Researcher: The target is a SirA family protein from Pasteurellaceae: MDYQLNLTKYLCPLPIVMTKRAMMELAVGDSLTLDMNHSTSMRDIRQLCEQLNYSLTLLENSDKHFKLRIQK

The starting nanobody, numbered sequentially along its chain, is: QVQLQESGGGLVQPGGSLRLSCAASGFTVGNHAINWVRQAPEKGLEWVSAIDYRGGNTYYKDSVKGRFTVSRDNAKNTLYLQMNSLKPEDAAQYYCAKFLATSGDIEFYRGQGTQVTVSS

Modeller: Every structure here, and every gain, loss or tie in binding, is computed rather than measured.

Researcher: Is G104E positive, negative or null for affinity?

Modeller: Strongly negative, by prediction. The binder's Gly104, in CDR3, makes a backbone-to-backbone hydrogen bond with target Gln4, and with glutamate no reliable complex emerges. That pairing may need glycine's small size or flexibility. The starting design remains the current lead.

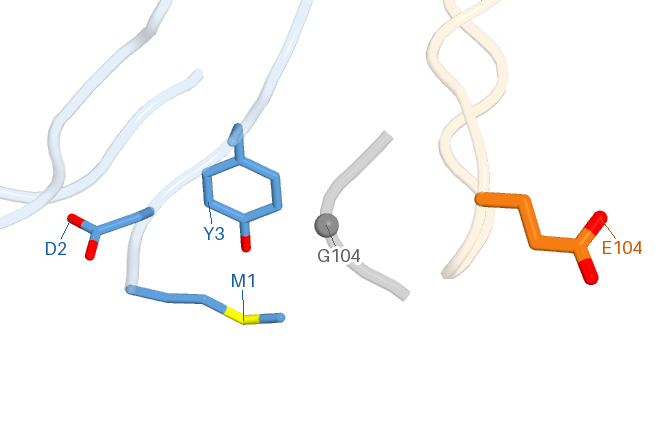
G104E is overlaid on the earlier pose near target Met1, Asp2 and Tyr3, with the old side chain gray, the new one orange and target residues blue. The close-ups each come from a single predicted structure, whose polar contacts are dashed; the discussion ignores those that don't recur across predictions.

Researcher: What happens to binding in the A101K/I106L variant?

Modeller: It is predicted to rise, and this becomes the current lead. In CDR3, Ala101 only grazes target Tyr3, whereas lysine lies against Tyr3 and Glu25 and hydrogen-bonds to the Glu25 backbone. Leu106 keeps the backbone bond to target Gln4 and the contact with Leu5, trading Tyr3 for Ala22. The binder's Phe99 also reaches Leu5. The loop may fit better between the target's strand and helix, though neither edit can be credited alone.

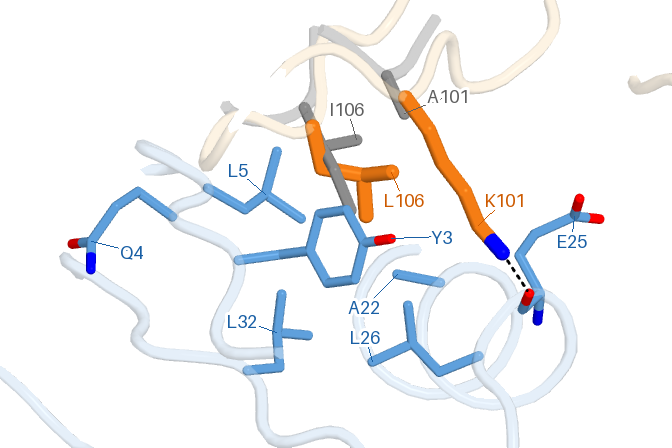
A101K/I106L is shown with target Tyr3, Gln4, Leu5, Ala22 and Glu25.

Researcher: Is F108M better, worse or the same as the current lead?

Modeller: Far worse, in the prediction. Both side chains at this CDR3 position rest on target Met18, so the contacts don't explain the drop. A rigid aromatic ring may cover Met18 better than a flexible chain does.

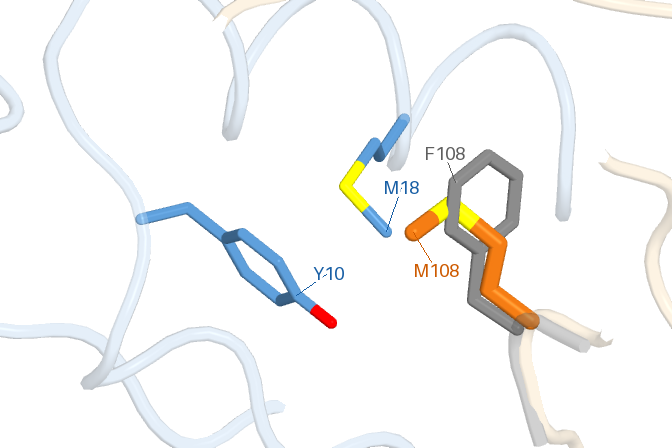
F108M is shown with target Tyr10 and Met18.

Researcher: Does A33N weaken or strengthen the binder's grip?

Modeller: It strengthens the predicted grip and joins the current lead. Ala33, in CDR1, hardly reaches Glu25 on the target helix, while asparagine's amide donates a hydrogen bond to it. Target Arg21 also gains a hydrogen bond from binder Asn35 and loses its packing with binder Tyr59. Neutral polar groups plausibly suit this charged helix face.

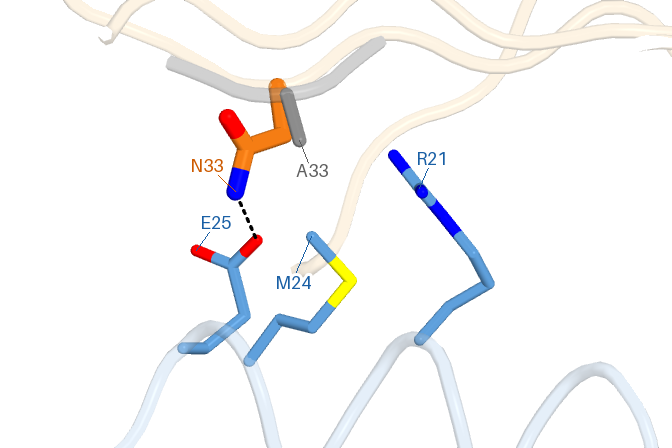
A33N is shown with target Arg21, Met24 and Glu25.

Researcher: How does L106W/F108G fare against the current lead?

Modeller: It is expected to fare far worse, with no dependable binding pose. Tryptophan may overfill leucine's place beside target Leu5 and Ala22, while glycine removes the ring covering target Met18. Either could be responsible.

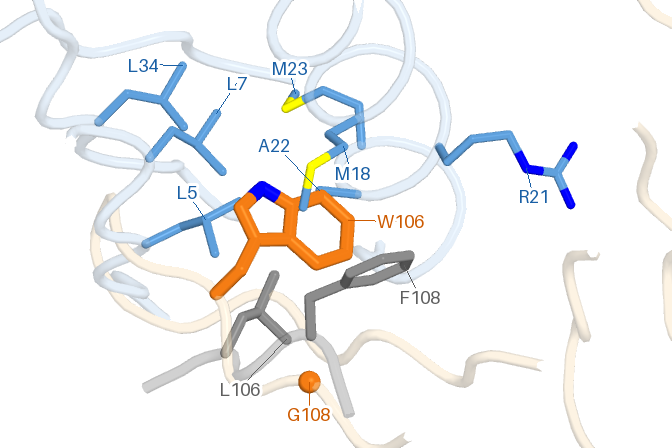
L106W/F108G is overlaid on the earlier pose near target Leu5, Met18 and Ala22.

Researcher: How does N35R/K101W change binding?

Modeller: It sharply erodes predicted binding, leaving the binder's placement uncertain. Asn35, in CDR1, hydrogen-bonds to target Arg21, so arginine there could bring like charges together. Tryptophan may also fit poorly where Lys101 meets target Tyr3 and the Glu25 backbone.

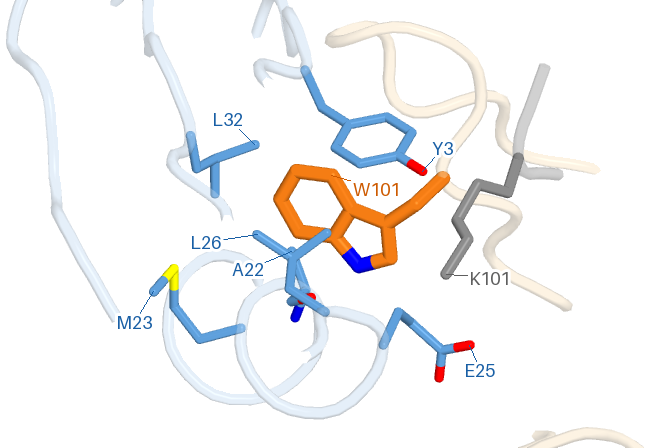
K101W is overlaid on the earlier pose near target Tyr3, Glu25 and Leu26.

Researcher: Would you rate N33A/D105I positive, negative or null?

Modeller: Null, by prediction, so neither edit is kept. The hydrogen bonds from binder positions 33 and 35 to target Glu25 and Arg21 disappear, and binder Tyr59 returns to Arg21. Ile105 in CDR3, like aspartate, only skims target Tyr3 and Gln4. It might offset the loss of Asn33, but the contacts don't show how.

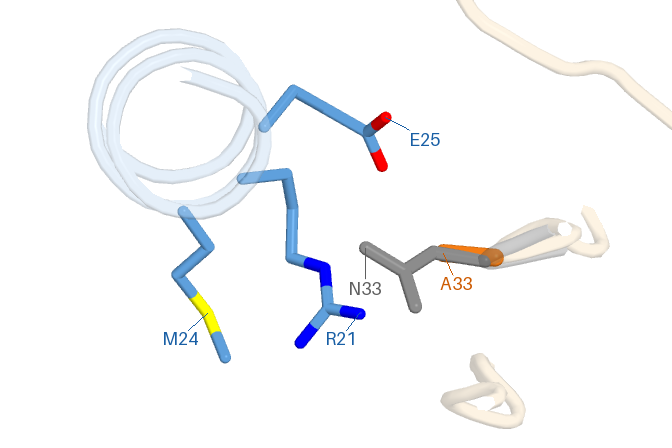
N33A is shown with target Arg21, Met24 and Glu25.

Researcher: What happens to binding with F108D?

Modeller: It is predicted to fall steeply, and no convincing complex forms. Aspartate replaces the ring on target Met18 with a small charged group, probably costly to bury against that nonpolar side chain.

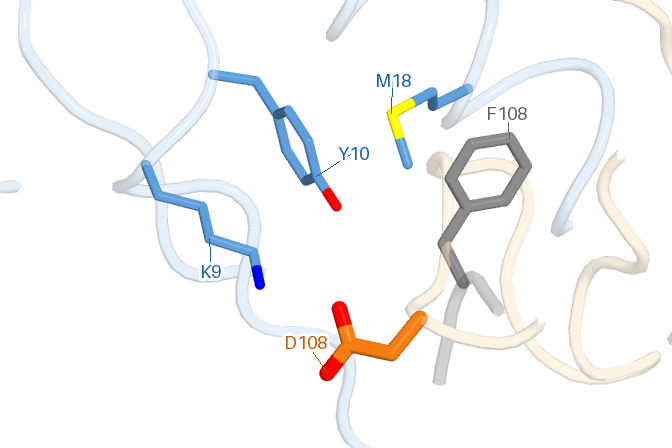
F108D is overlaid on the earlier pose near target Lys9, Tyr10 and Met18.

Researcher: Is F99W/L106Q better, worse or the same?

Modeller: Far worse as modelled, with no settled pose. Phe99, in CDR3, nestles among target Leu5, Met18, Arg21, Ala22 and Glu25, where a larger ring may not fit. Glutamine also brings a polar group to Leu106's nonpolar site. The two effects can't be separated.

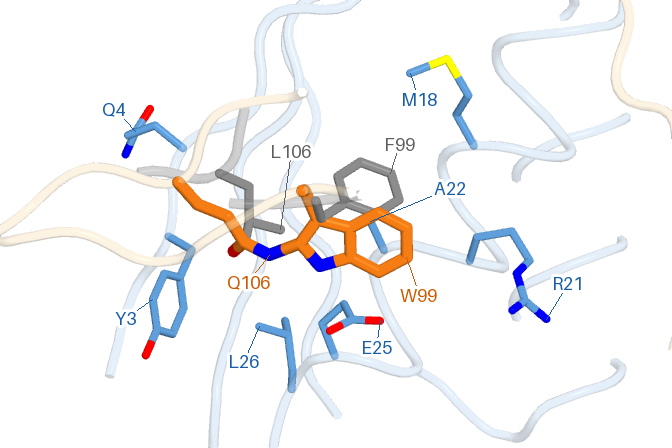
F99W/L106Q is overlaid on the earlier pose near target Gln4, Met18, Arg21 and Ala22.

Researcher: Does D52T/F108I loosen or tighten the grip?

Modeller: It greatly loosens the predicted grip. Asp52, in CDR2, forms a salt bridge with target Arg21, whereas threonine merely brushes Met24. Ile108 touches target Leu5 and Tyr10 as well as Met18, but binder Phe99 loses Met18 and binder Asn35 loses its bond to Arg21. The added packing apparently can't repay those losses.

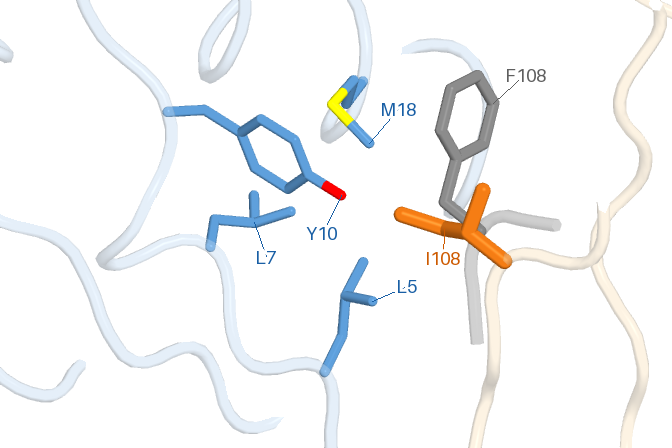
F108I is shown with target Leu5, Tyr10 and Met18.

Researcher: How does L106Y fare?

Modeller: Far worse than the current lead, by prediction. Tyrosine keeps leucine's contacts, reaches target Leu26 and Leu32, and hydrogen-bonds to the Ala22 backbone. Binder Asn33 still touches target Glu25 but no longer hydrogen-bonds to it. The contacts don't readily explain so large a drop; perhaps the ring wedges the binder slightly out of position.

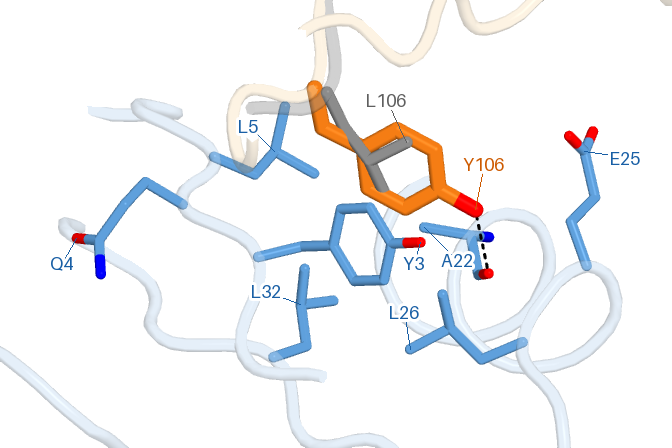
L106Y is shown with target Leu5, Ala22, Leu26 and Leu32.

Researcher: What does N33S/L106K do to binding?

Modeller: It is expected to erode it badly, and no trustworthy pose results. Serine may be too short to keep Asn33's bond to target Glu25, and lysine would carry a charge into the nonpolar patch at target Leu5 and Ala22.

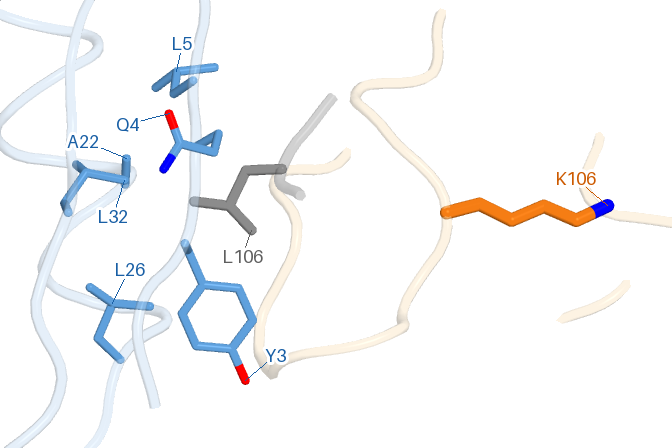
L106K is overlaid on the earlier pose near target Gln4, Leu5 and Ala22.

Researcher: Is F99I/K101W positive, negative or null for affinity?

Modeller: Strongly negative, as computed, with the docking unresolved. Branched isoleucine probably can't match Phe99's broad contact with the target helix, and tryptophan may forfeit Lys101's bond to the target Glu25 backbone. Both variants containing K101W fare poorly, but each carries another edit.

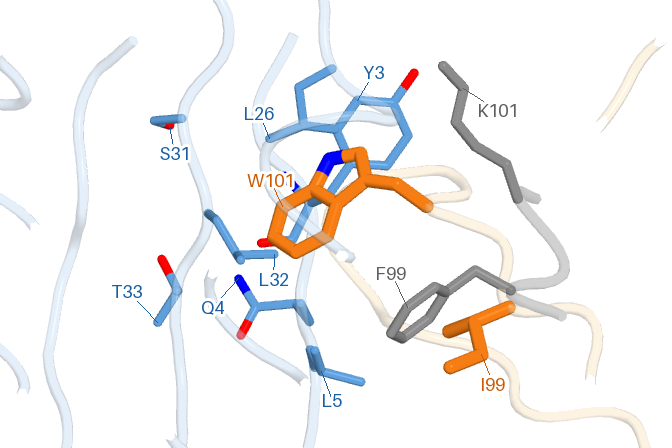
F99I/K101W is overlaid on the earlier pose near target Tyr3, Leu5, Leu26 and Leu32.

Researcher: What happens to binding in the N33K variant?

Modeller: It is predicted to go down. Although lysine could in principle pair with target Glu25, it lies against Met24 instead, and asparagine's hydrogen bond is lost. Its chain may be too long to place the charge usefully.

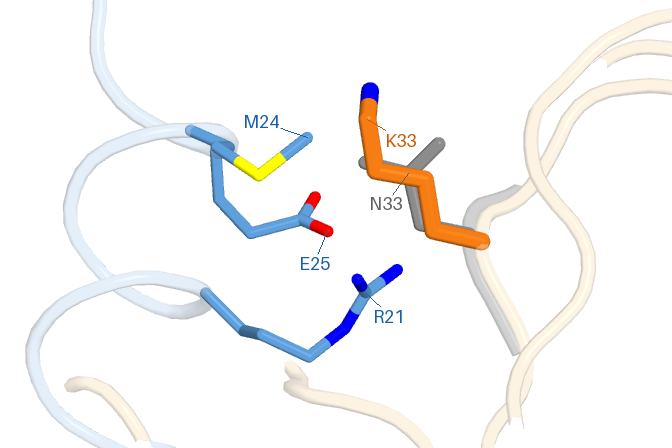
N33K is shown with target Arg21, Met24 and Glu25.

Researcher: Is A50R/Y59I better, worse or the same as the current lead?

Modeller: Much worse, in the prediction. Both original CDR2 residues only graze target Arg21, as does Ile59. Arg50 gains a salt bridge to target Glu25 and packing with Met24 and Arg21, but sets its positive charge beside Arg21's. That target arginine loses its bonds to binder Asn35 and Asp52, and framework Leu45 leaves target Tyr10. Repulsion and the lost bonds plausibly outweigh the new bridge.

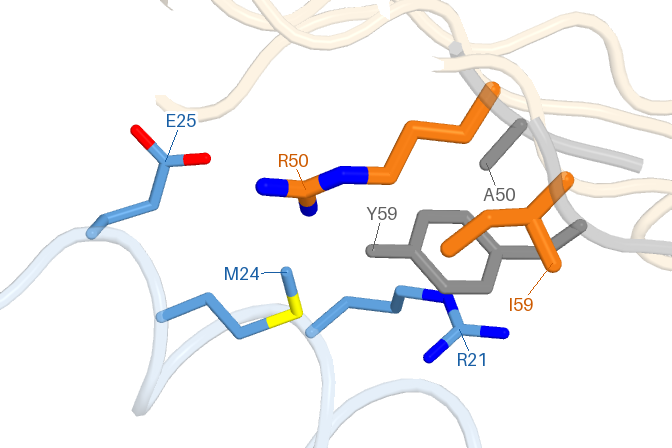
A50R/Y59I is shown with target Arg21, Met24 and Glu25.

Researcher: Does N35L/A50L weaken or strengthen the grip?

Modeller: It weakens the modelled grip severely. Leu35 can't keep asparagine's hydrogen bond to target Arg21 and scarcely reaches Val17, while Leu50 presses on Arg21. Binder Leu106 gains target Leu32, but binder Phe99 loses Glu25. Nonpolar packing seems a poor substitute for a polar partner to that arginine.

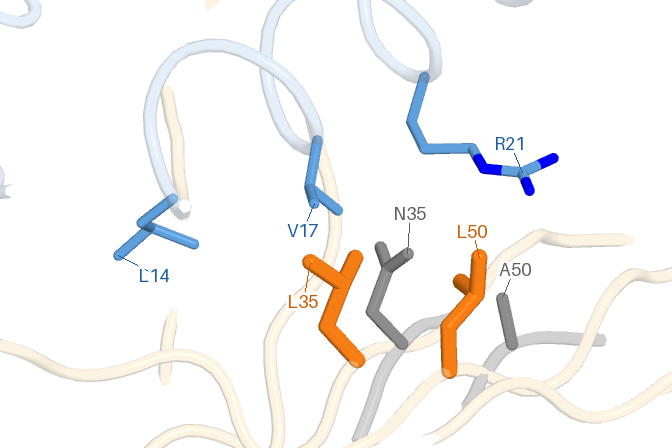
N35L/A50L is shown with target Leu14, Val17 and Arg21.

Researcher: How does R54K fare?

Modeller: About equally, by prediction, so the current lead stands. Neither side chain at this CDR2 position makes lasting contact with the target, and the charge is unchanged.

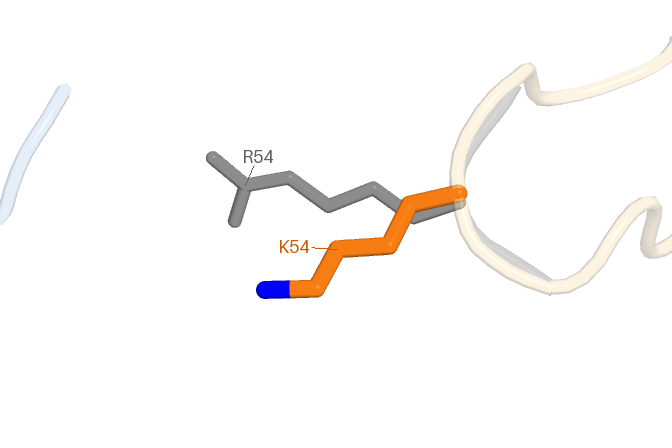
R54K is shown with no target residue near enough to draw.

Researcher: How does G55D/D105W change binding?

Modeller: It boosts predicted binding, and both edits are kept. Trp105 lies against target Gln4, which aspartate hardly touches, while position 55 in CDR2 has no persistent target contact before or after. The broad ring may reinforce the neighbouring backbone pairing, but no variant isolates either edit.

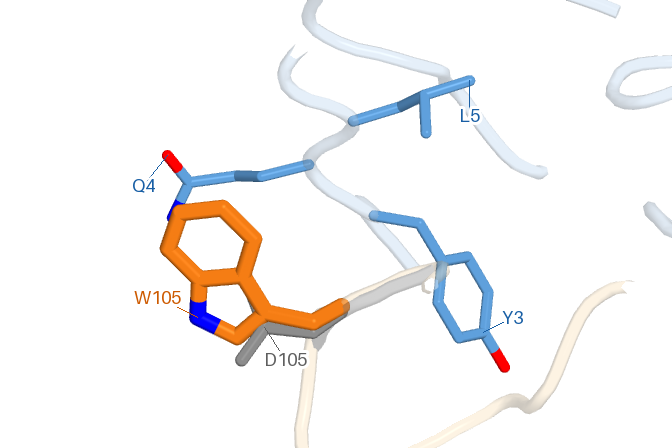
D105W is shown with target Tyr3, Gln4 and Leu5.

Researcher: Which design is best overall?

Modeller: The one carrying A33N/G55D/A101K/D105W/I106L. It is predicted to bind far better than the start, with moderate confidence in its interface: QVQLQESGGGLVQPGGSLRLSCAASGFTVGNHNINWVRQAPEKGLEWVSAIDYRDGNTYYKDSVKGRFTVSRDNAKNTLYLQMNSLKPEDAAQYYCAKFLKTSGWLEFYRGQGTQVTVSS

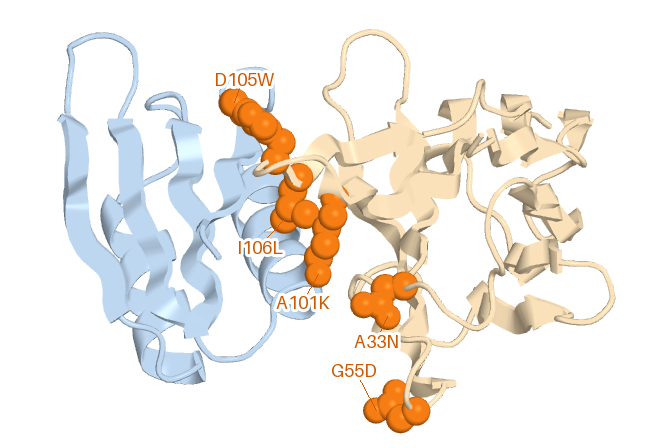
The final complex shows the target in pale blue and the binder in pale orange, with side chains that differ from the start as orange spheres.

Researcher: What does this target want from a binder?

Modeller: The predictions favor a CDR3 that pairs its backbone with target Gln4 through Gly104 and Leu106. They favor phenylalanine at 99 against the target helix and at 108 on Met18, and a medium aliphatic side chain at 106 beside target Leu5 and Ala22. Binder Lys101, reaching target Tyr3 and Glu25, and Trp105, on Gln4, each belong to a favorable pair of edits.

At the charged helix face, they favor compact polar partners: binder Asn33 for target Glu25 and Asn35 for Arg21. Binder Asp52 seems worth keeping, though in the final model it rests on target Met24 instead of bridging to Arg21. Framework Leu45 and Trp47 supply nonpolar cover for target Tyr10, Leu14 and Val17.

They disfavor glutamate at binder position 104, tyrosine at 106, lysine at 33 and loss of the ring at 108. Less directly, paired edits argue against replacing Phe99, putting bulky or polar side chains at 106, and crowding target Arg21 with positive or greasy groups.